The target is a methyltransferase domain-containing protein from Oomycota, possibly a single domain of it.

Target sequence: MATSRSRVRQLVLEAARARAHAALTLQGEQGNSELFAPFSPSPVAVIDAVWRKLEEKQVQLTPGDLLVDLGCGDGRWLVSGVQRFGCNAFGVELDENLVKRARDQVTQQNLQLQIRVDQGDVMLADISDAKLVIVYAFAESLAGIAERLQMQLKGDASVLSIGKWVGSWRRAFKI

Starting binder sequence: MEKVLLRKLGDNRYLVNLAFEIEDDGEDYPVNVQFTKKADSDEDLIEEVKEIDFEVIAIIEVEQ

Folding the sequences together gives this model.
């Protein structure tokens, strides 16, 4: 059996590649408005609702904090978080096209001094200074990813995972 | 609806998982927020979690 770190990393990388490949093959060309990624990006309204919930539960960011998004896609969580909390942000994304889109969005919003987006492997990113880490994970991998990430984080940091409903993920969390 | 799963990490530490859903345009978005918390006992931690208006549904030990 592979180590839990190796298994988790493999699953995350495979999912990211599958999403990127599906998006490219379905549309055939860049700029198609219907599909940004293999998974549906989080709608802005959902992001806003998550921020409100975190504030209600006293899990919030301040200007001195660092928000990290592992698999940041087009960067919408980074931009939204910095605009709402005034924090800094760091995003990591494997797909080159999504990285370009995220960097373009950061520039359009004049947030280059607060937000960095790197192309790379999310499992190699240095997250040790993060106050909040956002990650997409399948339900069967979630506990292992979260536990591993918490070992790298300061004691008051949080890990947030979010996703559109998928059958196996919803079934894994059914009460 | 809003649930908490608690996982023991040992040494009076727990991994807290807050679980809720956000609905938008007919789609459900499951959200999990995880952080570490210290508590002197399971009961003390449960009392603290109740103050944030979540229902504790399980305490799960980390593998040995």
């Amino acid at each position: 059996m592979a180590t839990s770190r190796s298994r988790v990393r493999q699953l995350v990388l495979e999912a990211a590649r599958a999403r990127a490949h599906a998006a490219l093959t379905l549309q055939g060309e860049q700029g198609n408005s219907e599909l940004f990624a293999p998974f549906s990006p989080s709608p802005v309204a959902v992001i806003d609702a998550v921020w409100r919930k975190l504030e209600e539960k006293q899990v919030q960011l301040t200007p001195g904090d660092l928000l990290v998004d592992l698999g940041c896609g087009d960067g919408r969580w980074l931009v939204s978080g910095v605009q709402r909390f005034g924090c800094n942000a760091f995003g990591v994304e494997l797909d080159e096209n999504l990285v370009k889109r995220a960097r373009d969005q950061v520039t359009q919003q004049n947030l280059q001094l607060q937000i960095r987006v790197d192309q790379g492997d999310v499992m190699l990113a240095d997250i040790s200074d993060a106050k909040l880490v956002i990650v997409y994970a399948f339900a069967e991998s979630l506990a292992g990813i979260a536990e591993r990430l918490q070992m790298q984080l300061k004691g008051d940091a949080s890990v947030l995972s979010i996703g559109k409903w998928v059958g196996s993920w919803r079934r894994a969390f059914k009460i | 609806m809003e649930k908490v799963l608690l996982r023991k990490l040992g040494d009076n530490r727990y991994l807290v998982n807050l679980a809720f859903e956000i609905e938008d345009d007919g789609e459900d978005y499951p959200v999990n927020v995880q952080f570490t918390k210290k508590a002197d006992s399971d009961e003390d931690l449960i009392e603290e979690v109740k103050e944030i208006d979540f229902e504790v549904i399980a305490i799960i030990e980390v593998e040995q």

All structures and effects on binding described here are computed predictions, not measurements.

Trial 1 changes the binder's aspartate 28, phenylalanine 54 and isoleucine 57 to glutamate. Phe54 rests against target Lys57, while the other two only graze the target. Binding-wise, the variant is predicted to be essentially unchanged, so the starting design stays. None of the glutamates makes a lasting contact, but binder Leu18 and Asp53 now engage target Lys57, perhaps compensating for the lost ring.

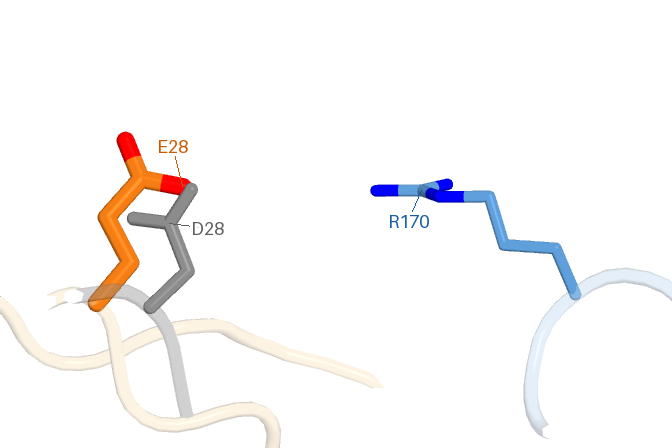
Aspartate 28 to glutamate near target Arg170, with the old side chain gray, the new one orange and target residues blue. In every panel, a dashed line is a polar contact in that particular model; the description keeps to bonds found in a majority of the models.

Trial 2 changes lysine 3 to leucine and isoleucine 22 to serine. Lys3 has no stable target contact, while Ile22, on the binder's second strand, lies against target Val46 and Ala49. In this binder, the pair sharply reduces predicted binding and is dropped. No reliable bound arrangement emerges. A small polar serine probably covers that hydrophobic helix surface poorly, although its effect is not isolated.

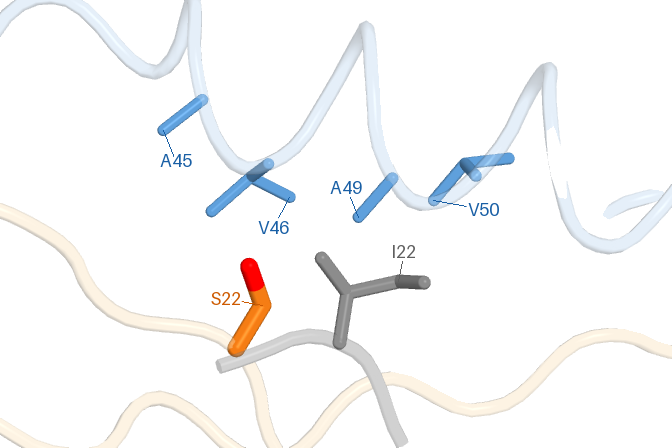
Isoleucine 22 to serine, with target Ala45, Val46, Ala49 and Val50.

Trial 3 changes phenylalanine 20 to tyrosine and tyrosine 29 to arginine. Phe20 touches target Lys53, and Tyr29, on the third strand, sits against target Pro43, Val46 and Ile162. The change seems to hurt predicted binding badly and is not kept. The binder cannot be placed with confidence. Putting a charge on a nonpolar patch is a likely cause, though the added hydroxyl at position 20 may contribute.

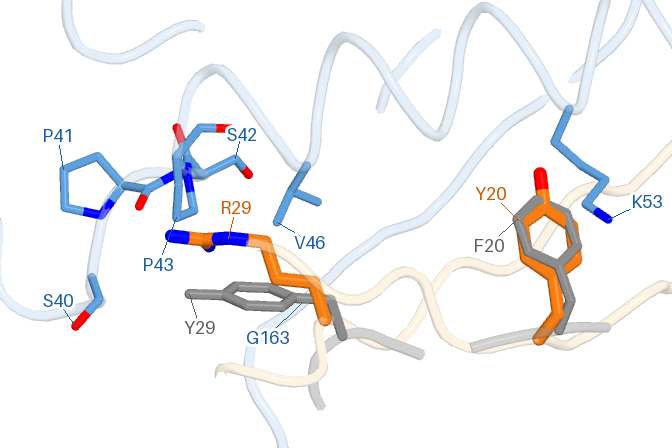
Tyrosine 29 to arginine and phenylalanine 20 to tyrosine, overlaid on the earlier pose near target Pro43, Val46 and Lys53.

Trial 4 pairs tyrosine 29 to arginine with isoleucine 22 to leucine, altering two residues that share target Val46. Predicted affinity for the target: much worse, so the starting design stands. Again there is no dependable pose. Arg29 is the common factor with trial 3, but leucine's different branching could also matter.

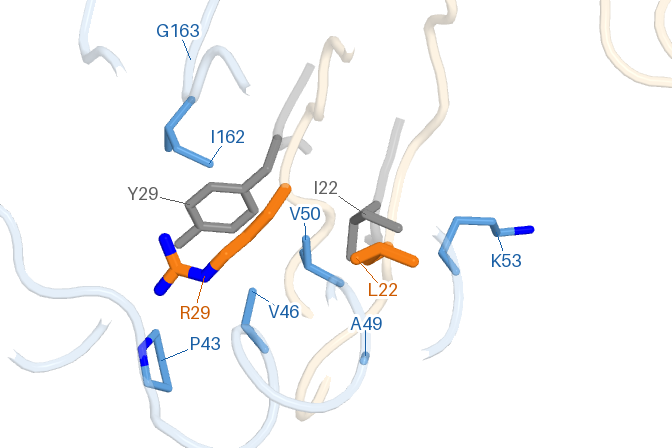
Tyrosine 29 to arginine and isoleucine 22 to leucine, with target Pro43, Val46, Ala49 and Ile162.

Trial 5 changes glutamate 27 to arginine, aspartate 28 to glutamate and phenylalanine 35 to proline. Glu27 forms a salt bridge with target Lys164, Asp28 brushes the same loop, and Phe35 touches target Ser158. Binding-wise, the variant is predicted to be severely impaired and is discarded. Its placement is uncertain. Proline lacks a backbone NH and may distort the third strand, which pairs with a target strand, while Arg27 may repel target Lys164.

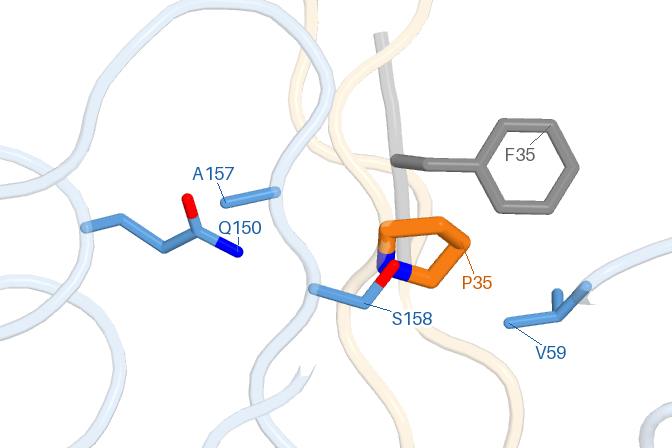
Phenylalanine 35 to proline, with target Val59, Gln150, Ala157 and Ser158.

Trial 6 changes aspartate 28 and valine 62 to lysine. Asp28 skims the target around Trp165, and Val62 has no regular partner there. In this binder, the pair does not appreciably alter predicted binding and is not adopted. Neither lysine engages firmly, which may explain why even a charge reversal is tolerated.

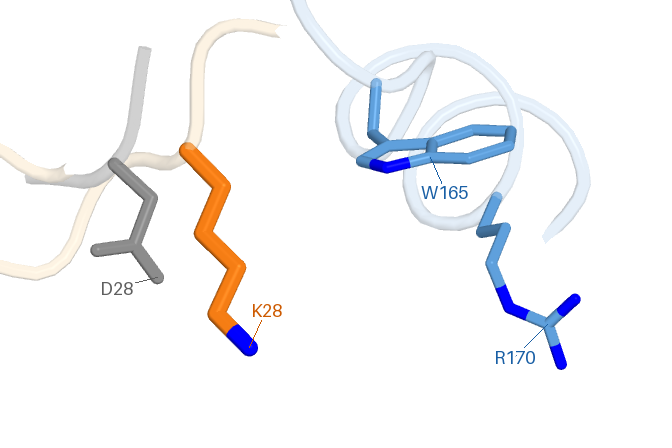
Aspartate 28 to lysine, with target Trp165 and Arg170.

Trial 7 changes tyrosine 29 to glutamate and asparagine 32 to tyrosine. Tyr29 covers the target's Pro43 and Val46 patch. Asn32 touches target Leu142 and Phe173 and shares a backbone hydrogen bond with Ser161. The change seems to hurt greatly in the prediction and is dropped. No convincing complex forms. Glutamate probably suits the nonpolar patch poorly, and Tyr32 may crowd the paired strands.

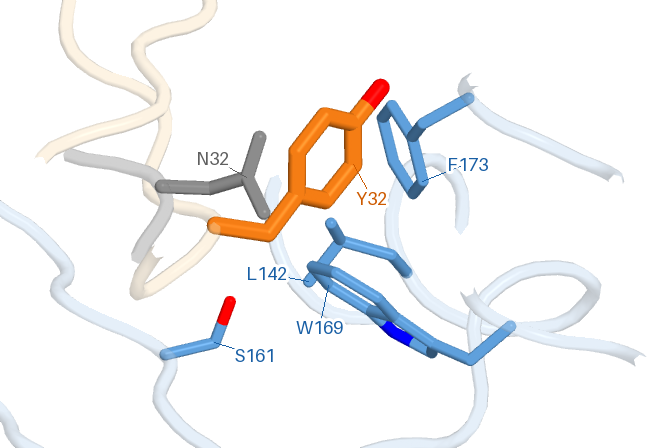
Asparagine 32 to tyrosine, overlaid on the earlier pose with target Leu142, Ser161, Trp169 and Phe173.

Trial 8 combines tyrosine 29 to glutamate, at that same patch, with glutamate 27 to glycine, at the salt bridge to target Lys164. Predicted affinity: far lower, and neither substitution is kept. The pose is unresolved. Loss of the aromatic ring is again suspect, although a flexible glycine could also loosen the strand.

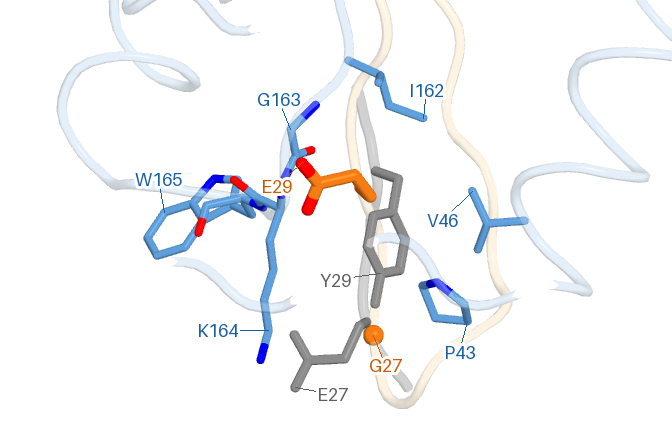
Tyrosine 29 to glutamate and glutamate 27 to glycine, overlaid on the earlier pose near target Pro43, Val46 and Lys164.

Trial 9 changes arginine 7 to histidine and tyrosine 29 to lysine. Unlike Tyr29 on its hydrophobic patch, Arg7 has no steady target partner in the starting design. Binding-wise, the variant is predicted to be heavily impaired and is set aside. It too lacks a trustworthy pose. Both charges now fare badly at position 29, with various accompanying substitutions, suggesting a need for tyrosine's uncharged ring.

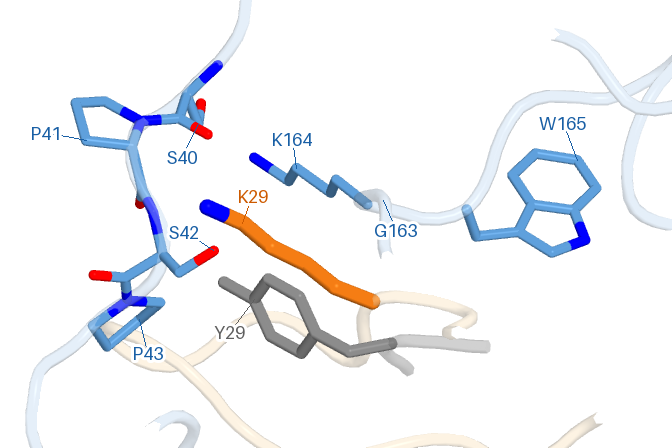
Tyrosine 29 to lysine, overlaid on the earlier pose near target Pro43, Gly163 and Lys164.

Trial 10 changes lysine 3 to arginine and isoleucine 52 to lysine. Lys3 makes no lasting contact, while Ile52, in the binder's helix, hydrogen-bonds through its backbone to target Lys57. In this binder, the pair leaves predicted binding about level, so the starting design remains the best design so far. Lys52 keeps the bond, as expected of an interaction that does not use its side chain.

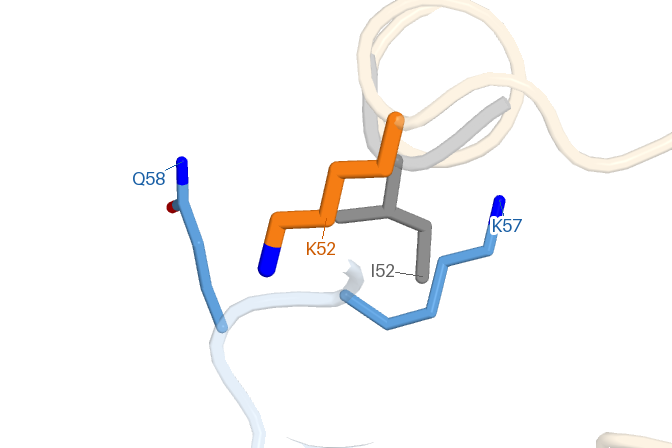
Isoleucine 52 to lysine, with target Lys57 and Gln58.

Trial 11 changes aspartate 28 to phenylalanine and glutamine 34 to threonine. Asp28 touches the target only lightly, while the Gln34 backbone bonds to target Gln150 and Val159. The change seems to help predicted binding, and this becomes the best design so far. Phe28 lies against target Trp165 and Arg170 and adds a backbone bond to Trp165. Thr34 keeps the Val159 bond and meets target Ala146, Glu147 and Gln150. Either the aromatic packing or threonine's preference for strands could account for the gain.

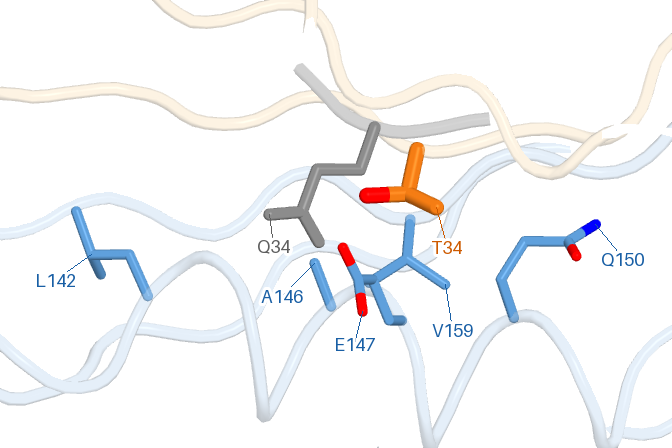
Glutamine 34 to threonine, with target Leu142, Ala146, Glu147, Gln150 and Val159.

Trial 12 starts from that design and changes methionine 1 to asparagine and isoleucine 52 to arginine. Met1 has no stable contact, and Ile52 both touches and bonds to target Lys57. Predicted affinity: roughly maintained, with neither substitution carried forward. Arg52 hydrogen-bonds to target Gln58 instead, apparently an even trade, and Asn1 stays unengaged.

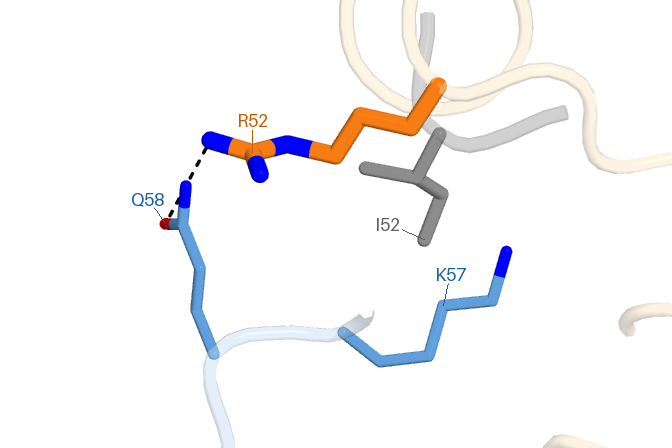
Isoleucine 52 to arginine, with target Lys57 and Gln58.

Trial 13 changes phenylalanine 35 to leucine and threonine 36 to asparagine. Phe35 rests on target Ser158, and Thr36 bonds to the backbone of target Gly155. Binding-wise, the variant is predicted to match the best design so far, which stays. Leu35 reaches target Val59, and Asn36 lies against target Gln150 and Gly155. Position 35 thus seems not to require a ring, provided the residue suits a strand.

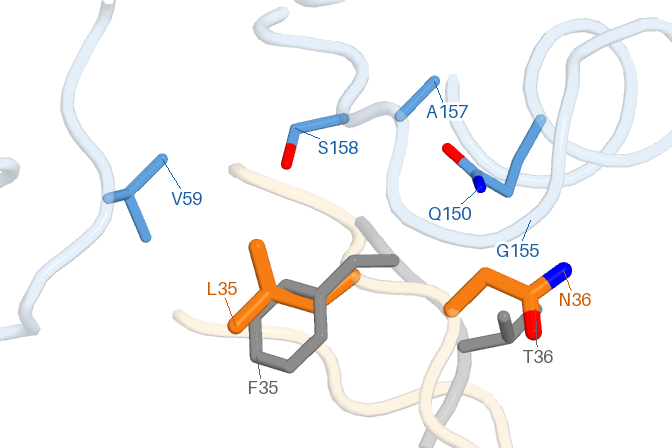
Phenylalanine 35 to leucine and threonine 36 to asparagine, with target Val59, Gln150, Gly155 and Ser158.

Trial 14 changes phenylalanine 28 to isoleucine, valine 31 to alanine and threonine 36 to arginine. On the target, Phe28 contacts Trp165 and Arg170, Val31 contacts Leu160 and Ile162, and Thr36 bonds to Gly155. In this binder, the combination boosts predicted binding, and all three are carried forward. The pose shifts, and Arg36 hydrogen-bonds to the backbone of target Leu149, Leu153 and Lys154. Ile28 has no steady contact and Ala31 only faint ones, while binder Leu15 moves onto target Ala146 and Leu149. Arginine suits the exposed carbonyls at a helix end and may drive the gain, but the smaller residues might be what permits the shift.

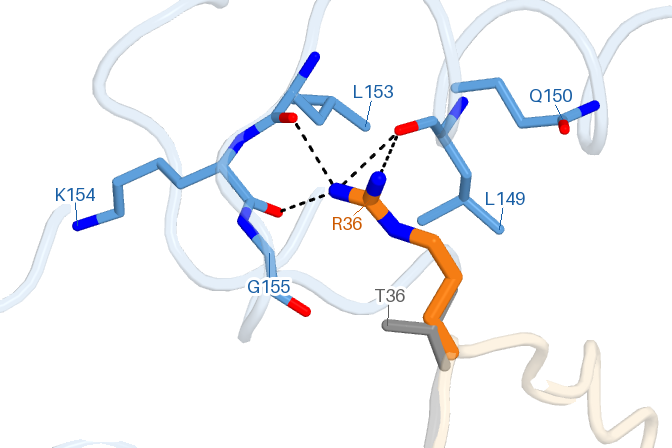
Threonine 36 to arginine, with the old binder overlaid on the new pose near target Leu149, Leu153, Lys154 and Gly155.

Trial 15 changes leucine 5 to alanine, leucine 15 to isoleucine and phenylalanine 20 to lysine. On the target, Leu5 touches Trp169 and Phe173, Leu15 touches Ala146 and Leu149, and Phe20 touches Val50 and Lys53. The change seems to hurt predicted binding severely and is dropped. No credible pose is found. Lys20 would replace hydrophobic cover with a like charge beside target Lys53, though either leucine substitution may share the blame.

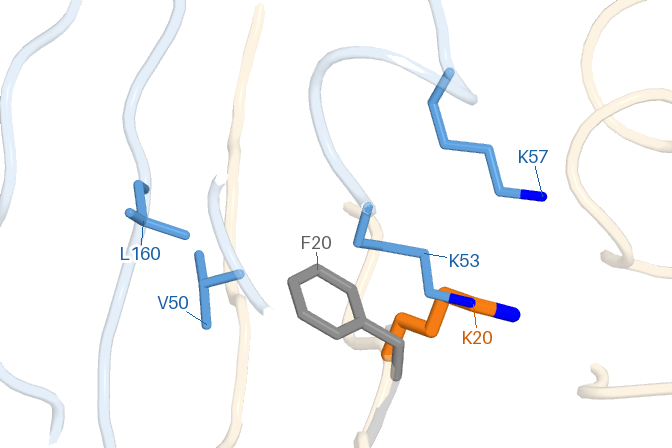
Phenylalanine 20 to lysine, overlaid on the earlier pose with target Val50, Lys53, Lys57 and Leu160.

Trial 16 changes alanine 19 to glutamine and aspartate 53 to serine. Ala19 has no consistent target contact, and Asp53 just brushes target Lys57. Predicted affinity: improved, making this the best design so far. The pose shifts again, with Gln19 lying against target Trp165 and Ser53 hydrogen-bonding to target Lys57. Glutamine's longer reach and serine's hydroxyl may both contribute.

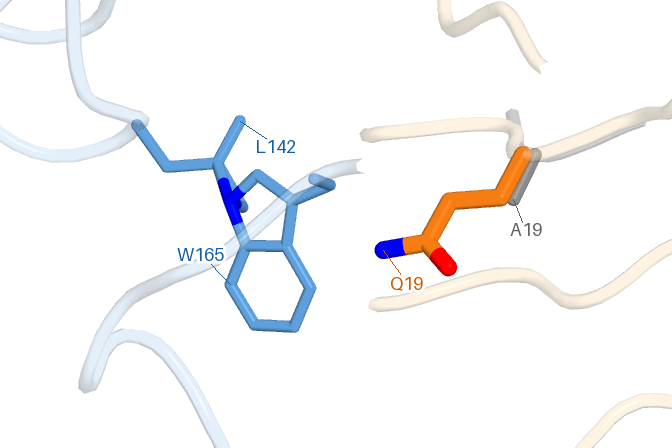
Alanine 19 to glutamine, with target Leu142 and Trp165.

Trial 17 changes glutamate 21 to alanine and tyrosine 29 to tryptophan. Glu21 has no steady partner here, and Tyr29 sits on target Pro43 and Val46. Binding-wise, the variant is predicted to be impaired and is not kept. Ala21 stays unengaged, while Trp29 retains the patch and adds target Ser40, Ser42 and Lys164. However, the binder moves: its Leu15 leaves target Ala146 and Leu149, and its Phe20 leaves target Val50. The larger ring may gain local contact at the cost of packing elsewhere.

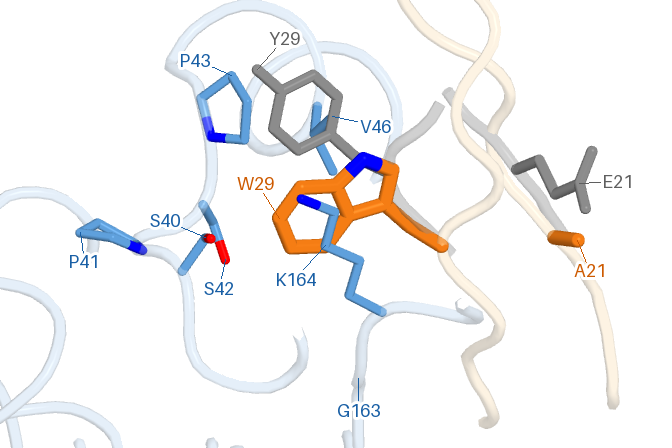
Tyrosine 29 to tryptophan and glutamate 21 to alanine, with target Ser40, Ser42, Pro43, Val46 and Lys164.

The best design overall comes from trial 16 and is predicted to bind far better than the start, with a confidently modelled interface. It carries Gln19, Ile28, Ala31, Thr34, Arg36 and Ser53.

Final binder sequence: MEKVLLRKLGDNRYLVNLQFEIEDDGEIYPANVTFRKKADSDEDLIEEVKEISFEVIAIIEVEQ

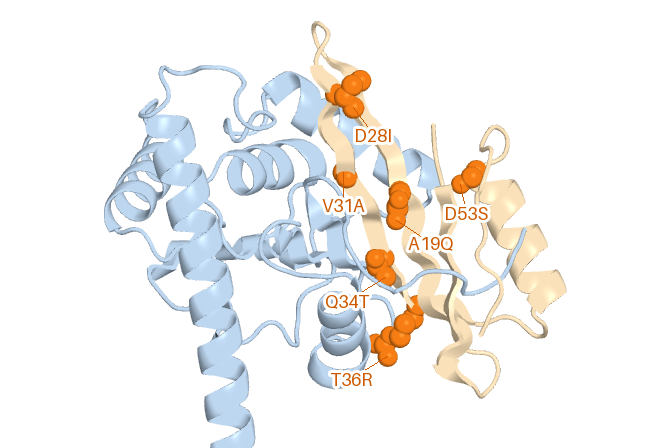
The final complex, with the target pale blue, the binder pale orange and side chains that differ from the start as orange spheres.

The predictions favor a binder strand that pairs with the target, through backbone bonds from binder positions 30, 32 and 34 to target Gly163, Ser161 and Val159. Beside it, they favor hydrophobic cover for the target surface from Pro43 to Lys53, supplied by binder Tyr29, Ile22 and Phe20. Phenylalanine or leucine serves at position 35. The better designs add threonine at 34 against the target helix bearing Leu149, arginine at 36 for the backbone at that helix's end, glutamine at 19 against target Trp165 and serine at 53 for target Lys57, although none is tested alone.

The predictions disfavor variants with a charge at binder position 29 and, less strongly, tryptophan there. Serine at 22, lysine at 20, tyrosine at 32 and proline at 35 also appear only in combinations that fare badly. Binder positions 28 and 52 accept varied side chains, and extra contacts at one site seem of little value if they disturb the hydrophobic packing at others.